# Mutating a minibinder against a cyclic nucleotide-binding domain protein

The target is a cyclic nucleotide-binding domain-containing protein from Bacteroidota, possibly just one domain of it.

Target sequence: MENSLPLFLQQLKPLPTEDMQQINAAFEVKYFSEGEYLFKAGGVCHHMFFIVDGVLRIMAANEKGNQITYFFLKAGQLCTILKSFNEGIIAHESIQAACDVQVVVIGKHRLEELYLAFPYLKEMITQASQNTLLAKISTRNAYRGLDSAERYKLFMEQQSYIAQRVSLTDIASYLGITPQSLSRIRKNIR

Starting minibinder, 84 residues: MSRARRLTRRIRRETRRLKRLARRARTSKEYSRLIKAAIAVHFKARALLQYVIRNGGGDEELRRALNELKEALVSIALELIKRD

Structure prediction before any mutation:
């Protein structure tokens, strides 16, 4: 899979070729298999990921140990625990590969060096991250007035890239329905 | 008073209102309505911020107010997710 980070940045703002090359070179390619953690809750998240291919999820365990999926992020999106990354606060969320993924990774210190070298970059990354987060919140909020079957139908219509790549268990966790209910819903729709 | 200052004050007022209503909200419908309204205010304010920047103005207070609104939205949204 070709690294799509330059295309993403160019869509945000046309950049000089030399700047793009330097920015892109600061990111390291990494691969994660389904189920691997890119970051585990309990510490500070020091990295930002750009997803070249696949799906990540941001999730947390409740006090009973049940996993709750807050958001999926897909190819073409930036991913981190924003409050932890930006402010150094201990994160209660984890980042996990919801399928096999290819990412490019940058550490916070290295990203801050880029911000000094390319002052326009901080606003670009900040706005892109905020817009993605608000879009994910808006998407999840739309499910709140829907019954379980309607939630699944809307998810399949609006998030098909994710739906095709992640487990039914993770989908159920995200939609706030049991795996058993989801299994019944899938049978009835077909 | 500049457009940026007026918008900053409006955003901070809406952020305080959002937090107050969220503490009183008892149903998912009430929370959903608050989240929709706050998101709409945020995107409108961002459009105005971009206009201000293109016309030679930068305003750190406006940017900070937008971030405060976003953080309040995220906190409320995560709280609702935990209740589901």
């Amino acid at each position: 899979m070709e690294n799509s980070l330059p295309l993403f940045l160019q869509q945000l703002k046309p950049l000089p070729t030399e700047d793009m090359q330097q920015i892109n070179a600061a990111f390291e390619v990494k691969y994660f298999s389904e189920g691997e953690y890119l970051f585990k809750a309990g510490g500070v998240c020091h990295h930002m990921f750009f997803i070249v291919d696949g799906v990540l999820r941001i999730m947390a365990a409740n006090e009973k140990g049940n996993q709750i999926t807050y958001f999926f992020l897909k190819a073409g999106q930036l991913c981190t625990i924003l409050k932890s990354f930006n402010e150094g606060i201990i994160a209660h969320e984890s980042i996990q590969a919801a399928c096999d993924v290819q990412v490019v990774v940058i550490g916070k210190h290295r990203l801050e060096e880029l911000y000094l070298a390319f002052p326009y970059l901080k606003e670009m990354i900040t706005q892109a991250s905020q817009n993605t987060l608000l879009a994910k919140i808006s998407t999840r909020n739309a499910y709140r007035g829907l019954d379980s079957a309607e939630r699944y139908k809307l998810f399949m219509e609006q998030q098909s890239y994710i739906a095709q790549r992640v487990s039914l268990t993770d989908i159920a966790s995200y939609l706030g329905i049991t795996p058993q209910s989801l299994s019944r819903i899938r049978k009835n729709i077909r | 008073m500049s457009r940026a200052r007026r918008l900053t004050r409006r955003i901070r007022r809406e952020t305080r209102r959002l937090k107050r209503l969220a503490r009183r909200a008892r149903t998912s419908k009430e929370y959903s309505r608050l989240i929709k309204a706050a998101i709409a205010v945020h995107f409108k304010a961002r459009a105005l911020l971009q206009y201000v920047i293109r016309n030679g103005g930068g305003d750190e207070e406006l940017r900070r107010a937008l971030n405060e609104l976003k953080e309040a939205l995220v906190s409320i949204a995560l709280e609702l997710i935990k209740r589901d």

The site centers on a helical stretch of the target running from about Glu123 to Asn141. Polar Gln127, Gln130 and Asn131 lead into hydrophobic Leu133, Leu134 and Ile137, with the target's Tyr70 and Phe71 on a nearby strand. The binder meets this surface with its second and third helices.

Every structure and every effect on binding described here comes from computation, not experiment. Each round mutates the working design, meaning the best binder so far, and is compared with it.

## Round 1: Ser32 to His and Arg63 to Asn

Within the binder, changing Ser32 to His and Arg63 to Asn greatly decreases predicted affinity. Ser32, on helix 2, hydrogen bonds to target Asn141, while Arg63, on helix 3, forms a salt bridge with target Glu123. The variant cannot be placed reliably, perhaps because polar anchors at both ends of the site change at once. The starting design is kept.

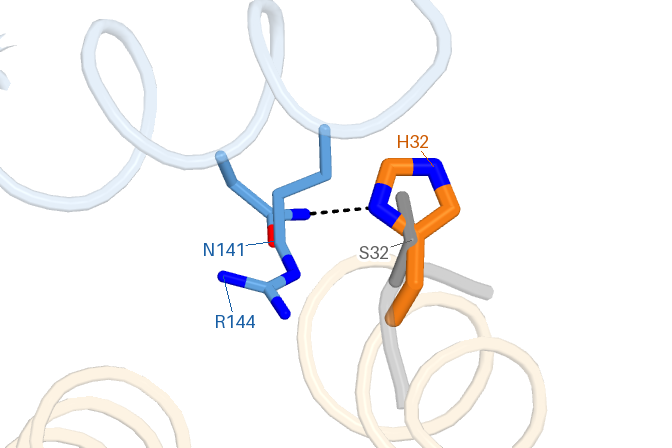
Binder Ser32 to His, with the old side chain in gray, the new one in orange, and target Asn141 and Arg144 in blue. Each close-up shows one of several predicted models, with close polar atoms joined by dashes; only those that persist from model to model count as bonds in the text.

## Round 2: Ser28 to Asp and Arg46 to Thr

Introduced into helix 2, Ser28 to Asp and Arg46 to Thr leave predicted affinity severely compromised. Ser28 only grazes target Arg144, whereas Arg46 rests against target Gln127. Threonine has less reach than arginine and suits a helix less well, but with no dependable model of the complex, that explanation is tentative.

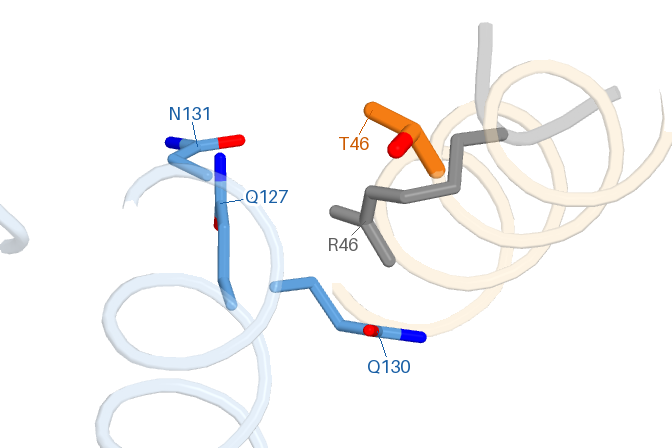
Binder Arg46 to Thr beside target Gln127, Gln130 and Asn131.

## Round 3: Val74 to Ile and Leu78 to Arg

For Val74 to Ile with Leu78 to Arg, the computed effect on binding is strongly unfavorable. On helix 3, Val74 sits against target Leu133 and Ile137, and Leu78 against target Tyr70 and Phe71. No clear binding mode emerges for the variant. Burying arginine's charge could be costly here, and isoleucine may crowd its neighbors.

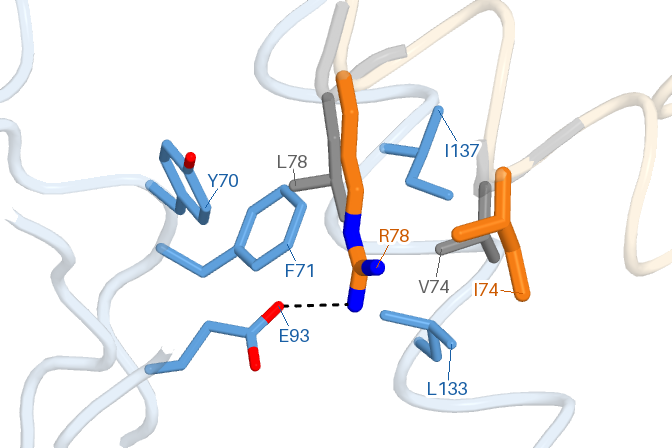
Binder Val74 to Ile and Leu78 to Arg among target Tyr70, Phe71, Leu133 and Ile137.

## Round 4: Arg46 to Thr and Glu71 to Asp

Changing Arg46 to Thr and Glu71 to Asp decreases predicted affinity. Thr46 gives up the packing against target Gln127 and only brushes target Asn131. On helix 3, Asp71 loses glutamate's salt bridge to target Lys83 yet stays near the negative charge of target Glu87, plausibly keeping a repulsion without the attraction.

The binder also shifts. Its His42 and Leu49 gain contacts, but its Ser32 and Ile39 part from target Asn141 and Ser138.

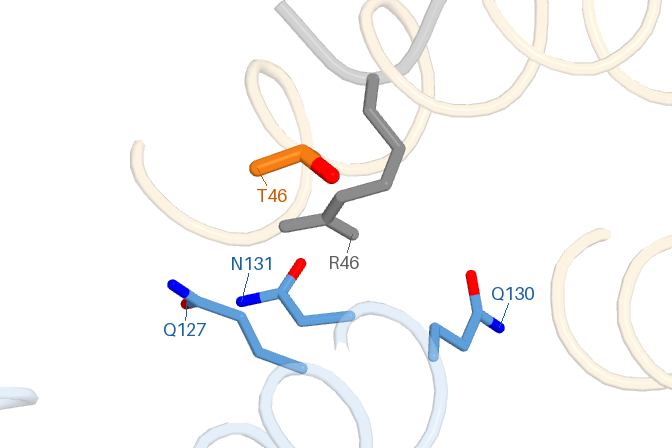
Binder Arg46 to Thr, shown with target Gln127, Gln130 and Asn131.

## Round 5: Ile39 to Leu and Lys82 to Ile

With Ile39 to Leu and Lys82 to Ile, predicted affinity is essentially conserved. Leu39, on helix 2, meets target Ser138 as isoleucine does. Position 82, late in helix 3, stays peripheral, skimming target Tyr70 and now Ile68 too. The interface changes little, and neither mutation is kept.

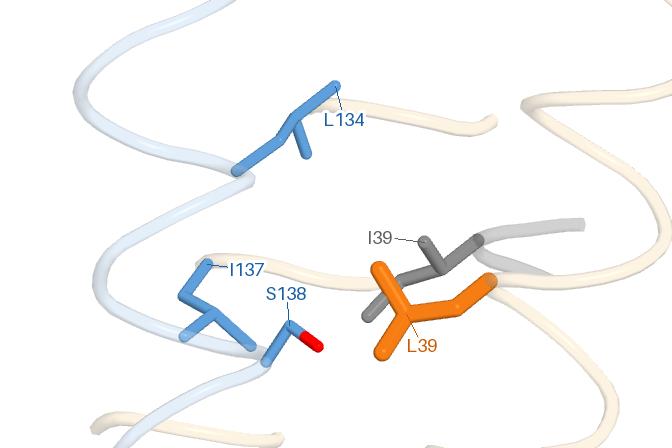
Binder Ile39 to Leu near target Leu134, Ile137 and Ser138.

## Round 6: His42 to Asp and Arg63 to Asn

The binding prediction for His42 to Asp with Arg63 to Asn is strongly unfavorable. His42, on helix 2, lies against target Leu134, a nonpolar partner likely to suit a carboxylate poorly. Neutral Asn63 cannot form a salt bridge with target Glu123. Either could matter, and the variant's placement is uncertain.

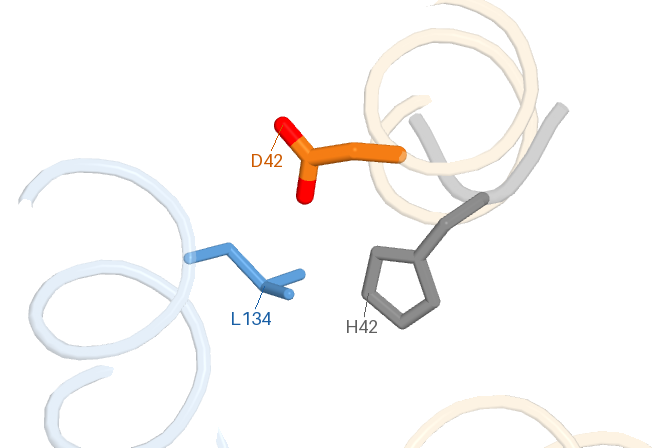
Binder His42 to Asp beside target Leu134, with the variant overlaid on the working design's pose.

## Round 7: Ile81 to Gln and Lys82 to Ile

Within helix 3, changing Ile81 to Gln and Lys82 to Ile lowers predicted affinity. Ile81 nestles against target Tyr70 and Arg140, and the variant yields no trustworthy structure for comparison. Since Lys82 to Ile is tolerated in round 5, suspicion falls on the polar glutamine, although it is not tested alone.

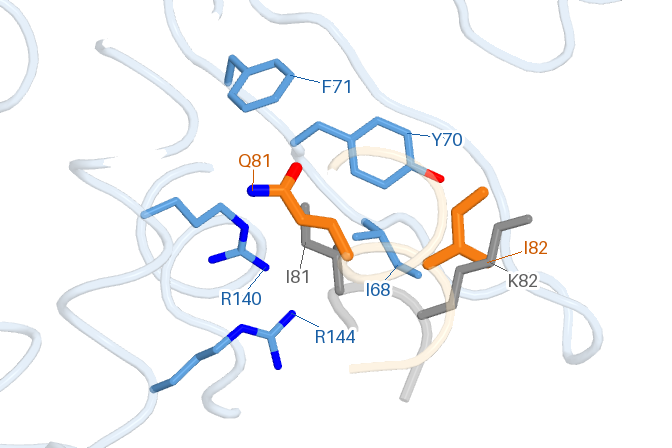
Binder Ile81 to Gln and Lys82 to Ile near target Ile68, Tyr70, Phe71, Arg140 and Arg144.

## Round 8: Ser32 to Asn and Arg46 to Leu

Introducing Ser32 to Asn and Arg46 to Leu compromises modelled affinity. Asn32 still hydrogen bonds to target Asn141, though the backbone bond is gone, and Leu46 still touches target Gln127.

The cost may lie in a shift of the whole binder. Its Tyr31 and His42 gain contacts, but its Ile39, Leu78 and Asp84 lose theirs with target Ser138, Phe71 and Arg144, respectively.

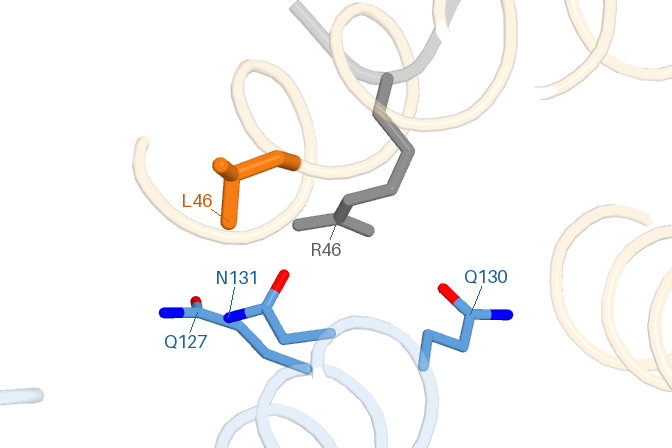
Binder Arg46 to Leu facing target Gln127, Gln130 and Asn131.

## Round 9: Ser32 to Tyr and Asp84 to Val

Ser32 to Tyr with Asp84 to Val is computed to be highly unfavorable for binding. Tyrosine may be too bulky where serine meets target Asn141, and valine at the binder's C terminus cannot replace the salt bridge to target Arg144. Both ideas remain inferences, because the variant has no well-defined position on the target.

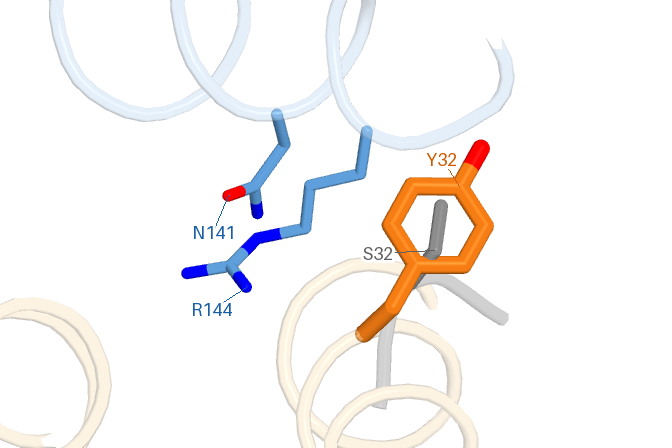
Binder Ser32 to Tyr next to target Asn141 and Arg144.

## Round 10: Ile35 to Leu and Arg46 to Pro

Changing Ile35 to Leu and Arg46 to Pro reduces expected affinity. These helix 2 positions normally lean on target Asn141 and Gln127, and their new contacts cannot be assigned reliably. Leucine is a conservative replacement, but proline lacks the backbone NH needed for helical hydrogen bonding and may distort the helix.

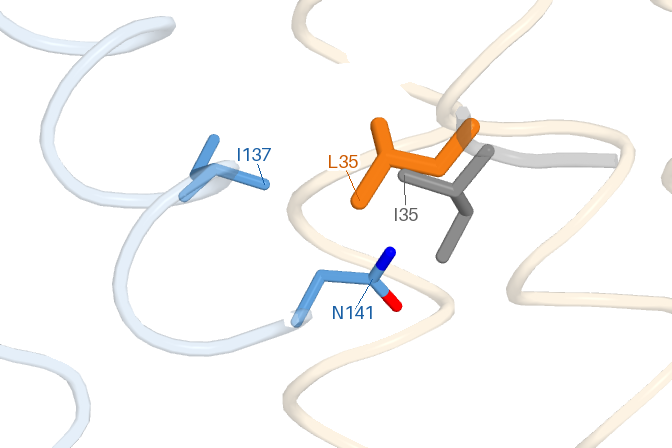
Binder Ile35 to Leu beside target Ile137 and Asn141.

## Round 11: Glu71 to Tyr and Leu80 to Asp

Introduced into helix 3, Glu71 to Tyr and Leu80 to Asp leave predicted affinity about the same. Tyr71 sheds both glutamate's salt bridge and its like-charge neighbor effect, instead lying against target Leu82, Lys83 and Glu87 and hydrogen bonding to target Asn86.

Asp80 keeps leucine's contact with target Arg144 and adds a salt bridge, but binder Asp84 loses its bridge to the same arginine. Gains and losses appear to cancel, and the working design stands.

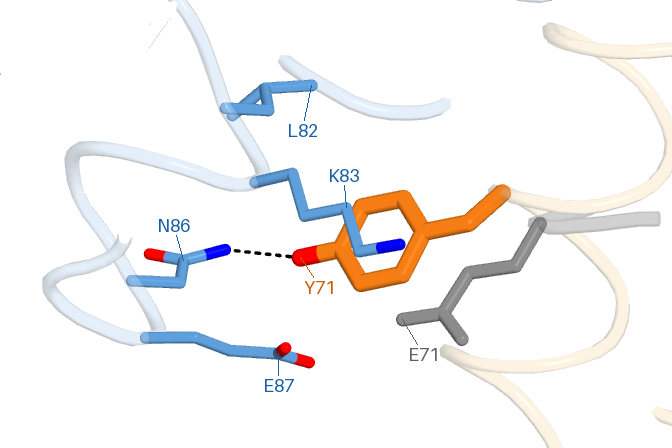
Binder Glu71 to Tyr among target Leu82, Lys83, Asn86 and Glu87.

## Round 12: Glu71 to Ser and Asp84 to Phe

For Glu71 to Ser with Asp84 to Phe, the predicted effect on binding is unfavorable. The salt bridges to target Lys83 and Arg144 disappear, and neither new residue finds a lasting partner. Unlike in round 11, nothing replaces the lost interactions, which may explain the difference.

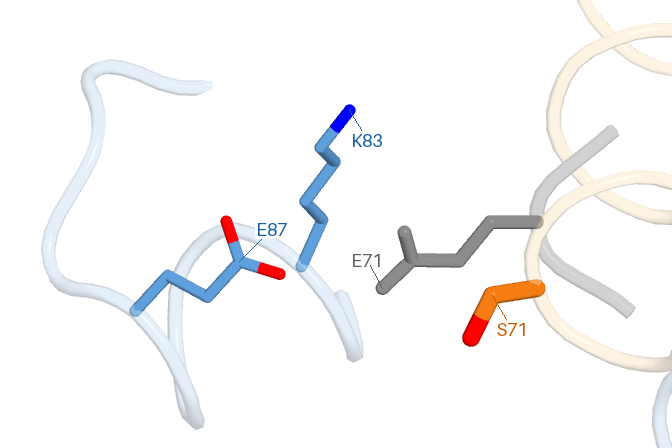
Binder Glu71 to Ser near target Lys83 and Glu87.

## Round 13: Phe43 to Lys and Arg46 to Gln

Within helix 2, changing Phe43 to Lys and Arg46 to Gln greatly increases predicted affinity. Where arginine simply rests on target Gln127, Gln46 hydrogen bonds to target Gln127 and Asn131. An amide both donates and accepts hydrogen bonds, which plausibly suits these amide partners.

Lys43 makes no stable contact, but as the binder shifts, its Ile39 takes over from Phe43 against target Leu134. Binder Tyr31 and His42 gain target Arg144 and Gln130, while Ser32 loses its bonds to target Asn141. The two mutations cannot be credited separately, and both enter the working design.

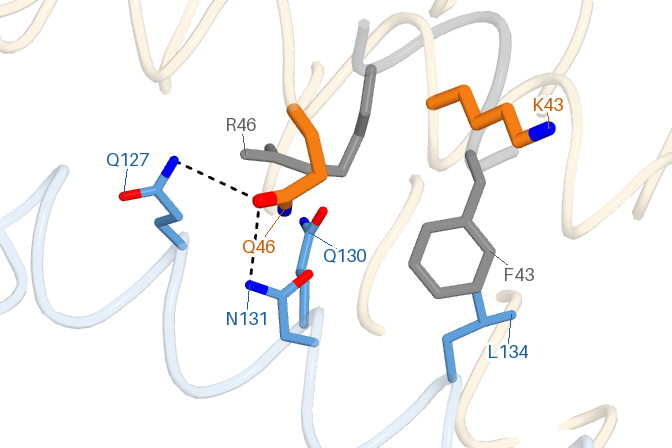
Binder Arg46 to Gln and Phe43 to Lys with target Gln127, Gln130, Asn131 and Leu134.

## Round 14: Ser28 to Gln and Leu78 to Phe

With Ser28 to Gln and Leu78 to Phe, modelled affinity is compromised. Gln28 remains marginal, brushing target Asn141 as well as Arg144. Phe78 reaches both target Tyr70 and Phe71, whereas leucine in the working design meets only the tyrosine. These contacts do not explain the decline, and the pair is dropped.

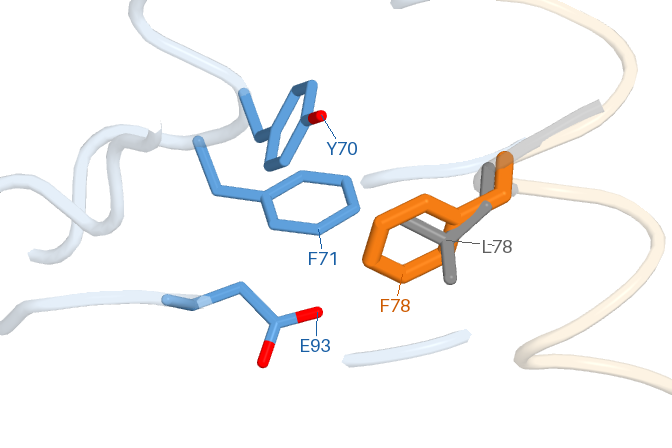
Binder Leu78 to Phe beside target Tyr70, Phe71 and Glu93.

## Round 15: Gly58 to Lys and Ile81 to Gln

Gly58 to Lys with Ile81 to Gln is predicted to be very unfavorable for binding. Gly58 lies in a loop just within reach of target Glu123, and Ile81 fits against target Tyr70, Phe71 and Arg140. As in round 7, a variant carrying Gln81 cannot be placed with confidence, suggesting that nonpolar packing matters there. Losing glycine's flexibility may also strain the loop.

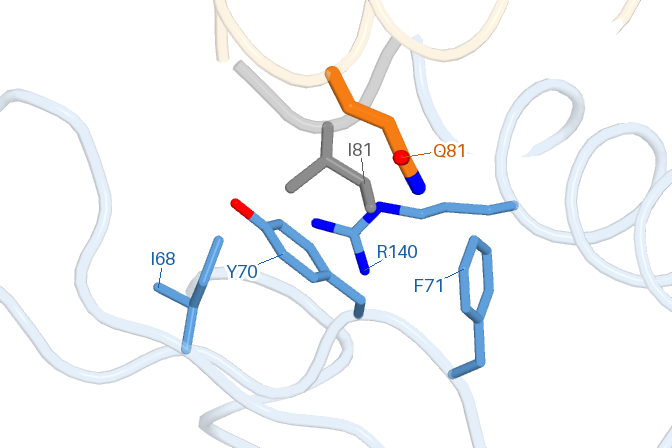
Binder Ile81 to Gln among target Ile68, Tyr70, Phe71 and Arg140.

## Round 16: Gln50 to Thr and Ser75 to Gln

Changing Gln50 to Thr and Ser75 to Gln increases predicted affinity. On helix 2, Gln50 hardly engages target Gln127, but Thr50 hydrogen bonds to it. Binder Leu69 also gains contact with target Gln130.

Position 75 has no consistent target partner before or after, though glutamine might stabilize helix 3. The new hydrogen bond is therefore only one candidate explanation. Both mutations are carried forward.

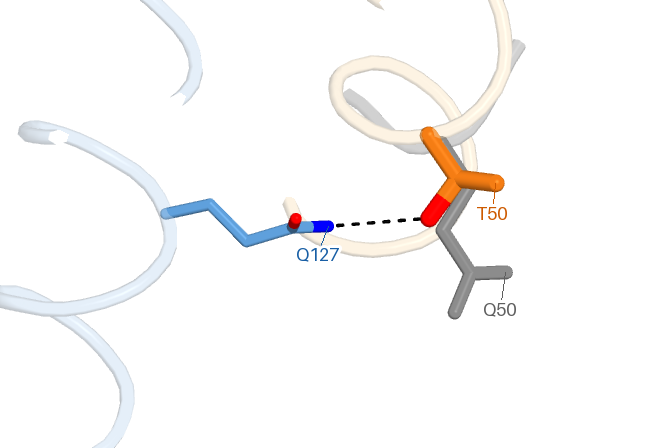
Binder Gln50 to Thr next to target Gln127.

## Round 17: Ser28 to Pro and Arg63 to Lys

Introducing Ser28 to Pro and Arg63 to Lys severely compromises predicted affinity. Arg63 forms a salt bridge with target Glu123, hydrogen bonds to the backbone of target Pro119, and lies along target Lys122 despite their like charges. Lys63 retains only a glancing contact with that glutamate, suggesting that charge alone cannot replace arginine's reach and branched tip.

Pro28 loses serine's faint contact with target Arg144 and may contribute too. New backbone hydrogen bonds elsewhere do not make up the difference, and neither mutation is kept.

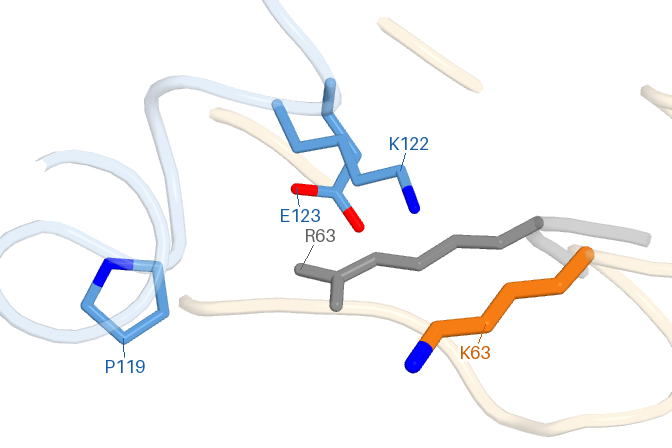
Binder Arg63 to Lys near target Pro119, Lys122 and Glu123.

## The final design

The best design comes from round 16 and carries Phe43 to Lys, Arg46 to Gln, Gln50 to Thr and Ser75 to Gln. Its predicted binding is far better than that of the starting design, and its interface is modelled with confidence.

Final sequence: MSRARRLTRRIRRETRRLKRLARRARTSKEYSRLIKAAIAVHKKAQALLTYVIRNGGGDEELRRALNELKEALVQIALELIKRD

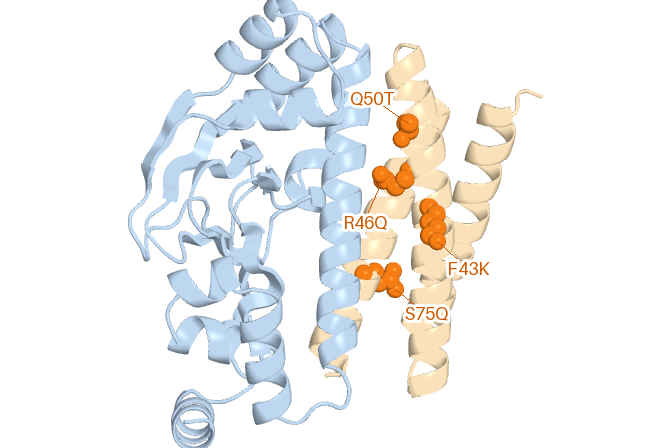
The final complex, with the target in pale blue, the binder in pale orange and the mutated side chains as orange spheres.

## What this target wants from a binder

Because the mutations come in pairs, preferences at single positions are inferred. Opposite target Gln127 and Asn131, the predictions favor neutral hydrogen-bonding side chains: binder Gln46 and Thr50, alongside His42 and with lysine at 43. They also favor arginine at binder position 63, facing target Glu123.

Nonpolar binder residues carry much of the rest. Leu49 and Ile53 lie over target Glu123 and Gln127. Ile39, Leu73, Val74, Ile76 and Leu80 cover the patch formed by target Leu133, Leu134 and Ile137, while Ala77, Leu78 and Ile81 meet the target's aromatic pair, Tyr70 and Phe71.

The predictions disfavor binders with asparagine or lysine at 63, glutamine at 81, arginine or phenylalanine at 78, aspartate at 42, or threonine, leucine or proline at 46. They also argue against removing salt bridges without supplying new contacts in their place.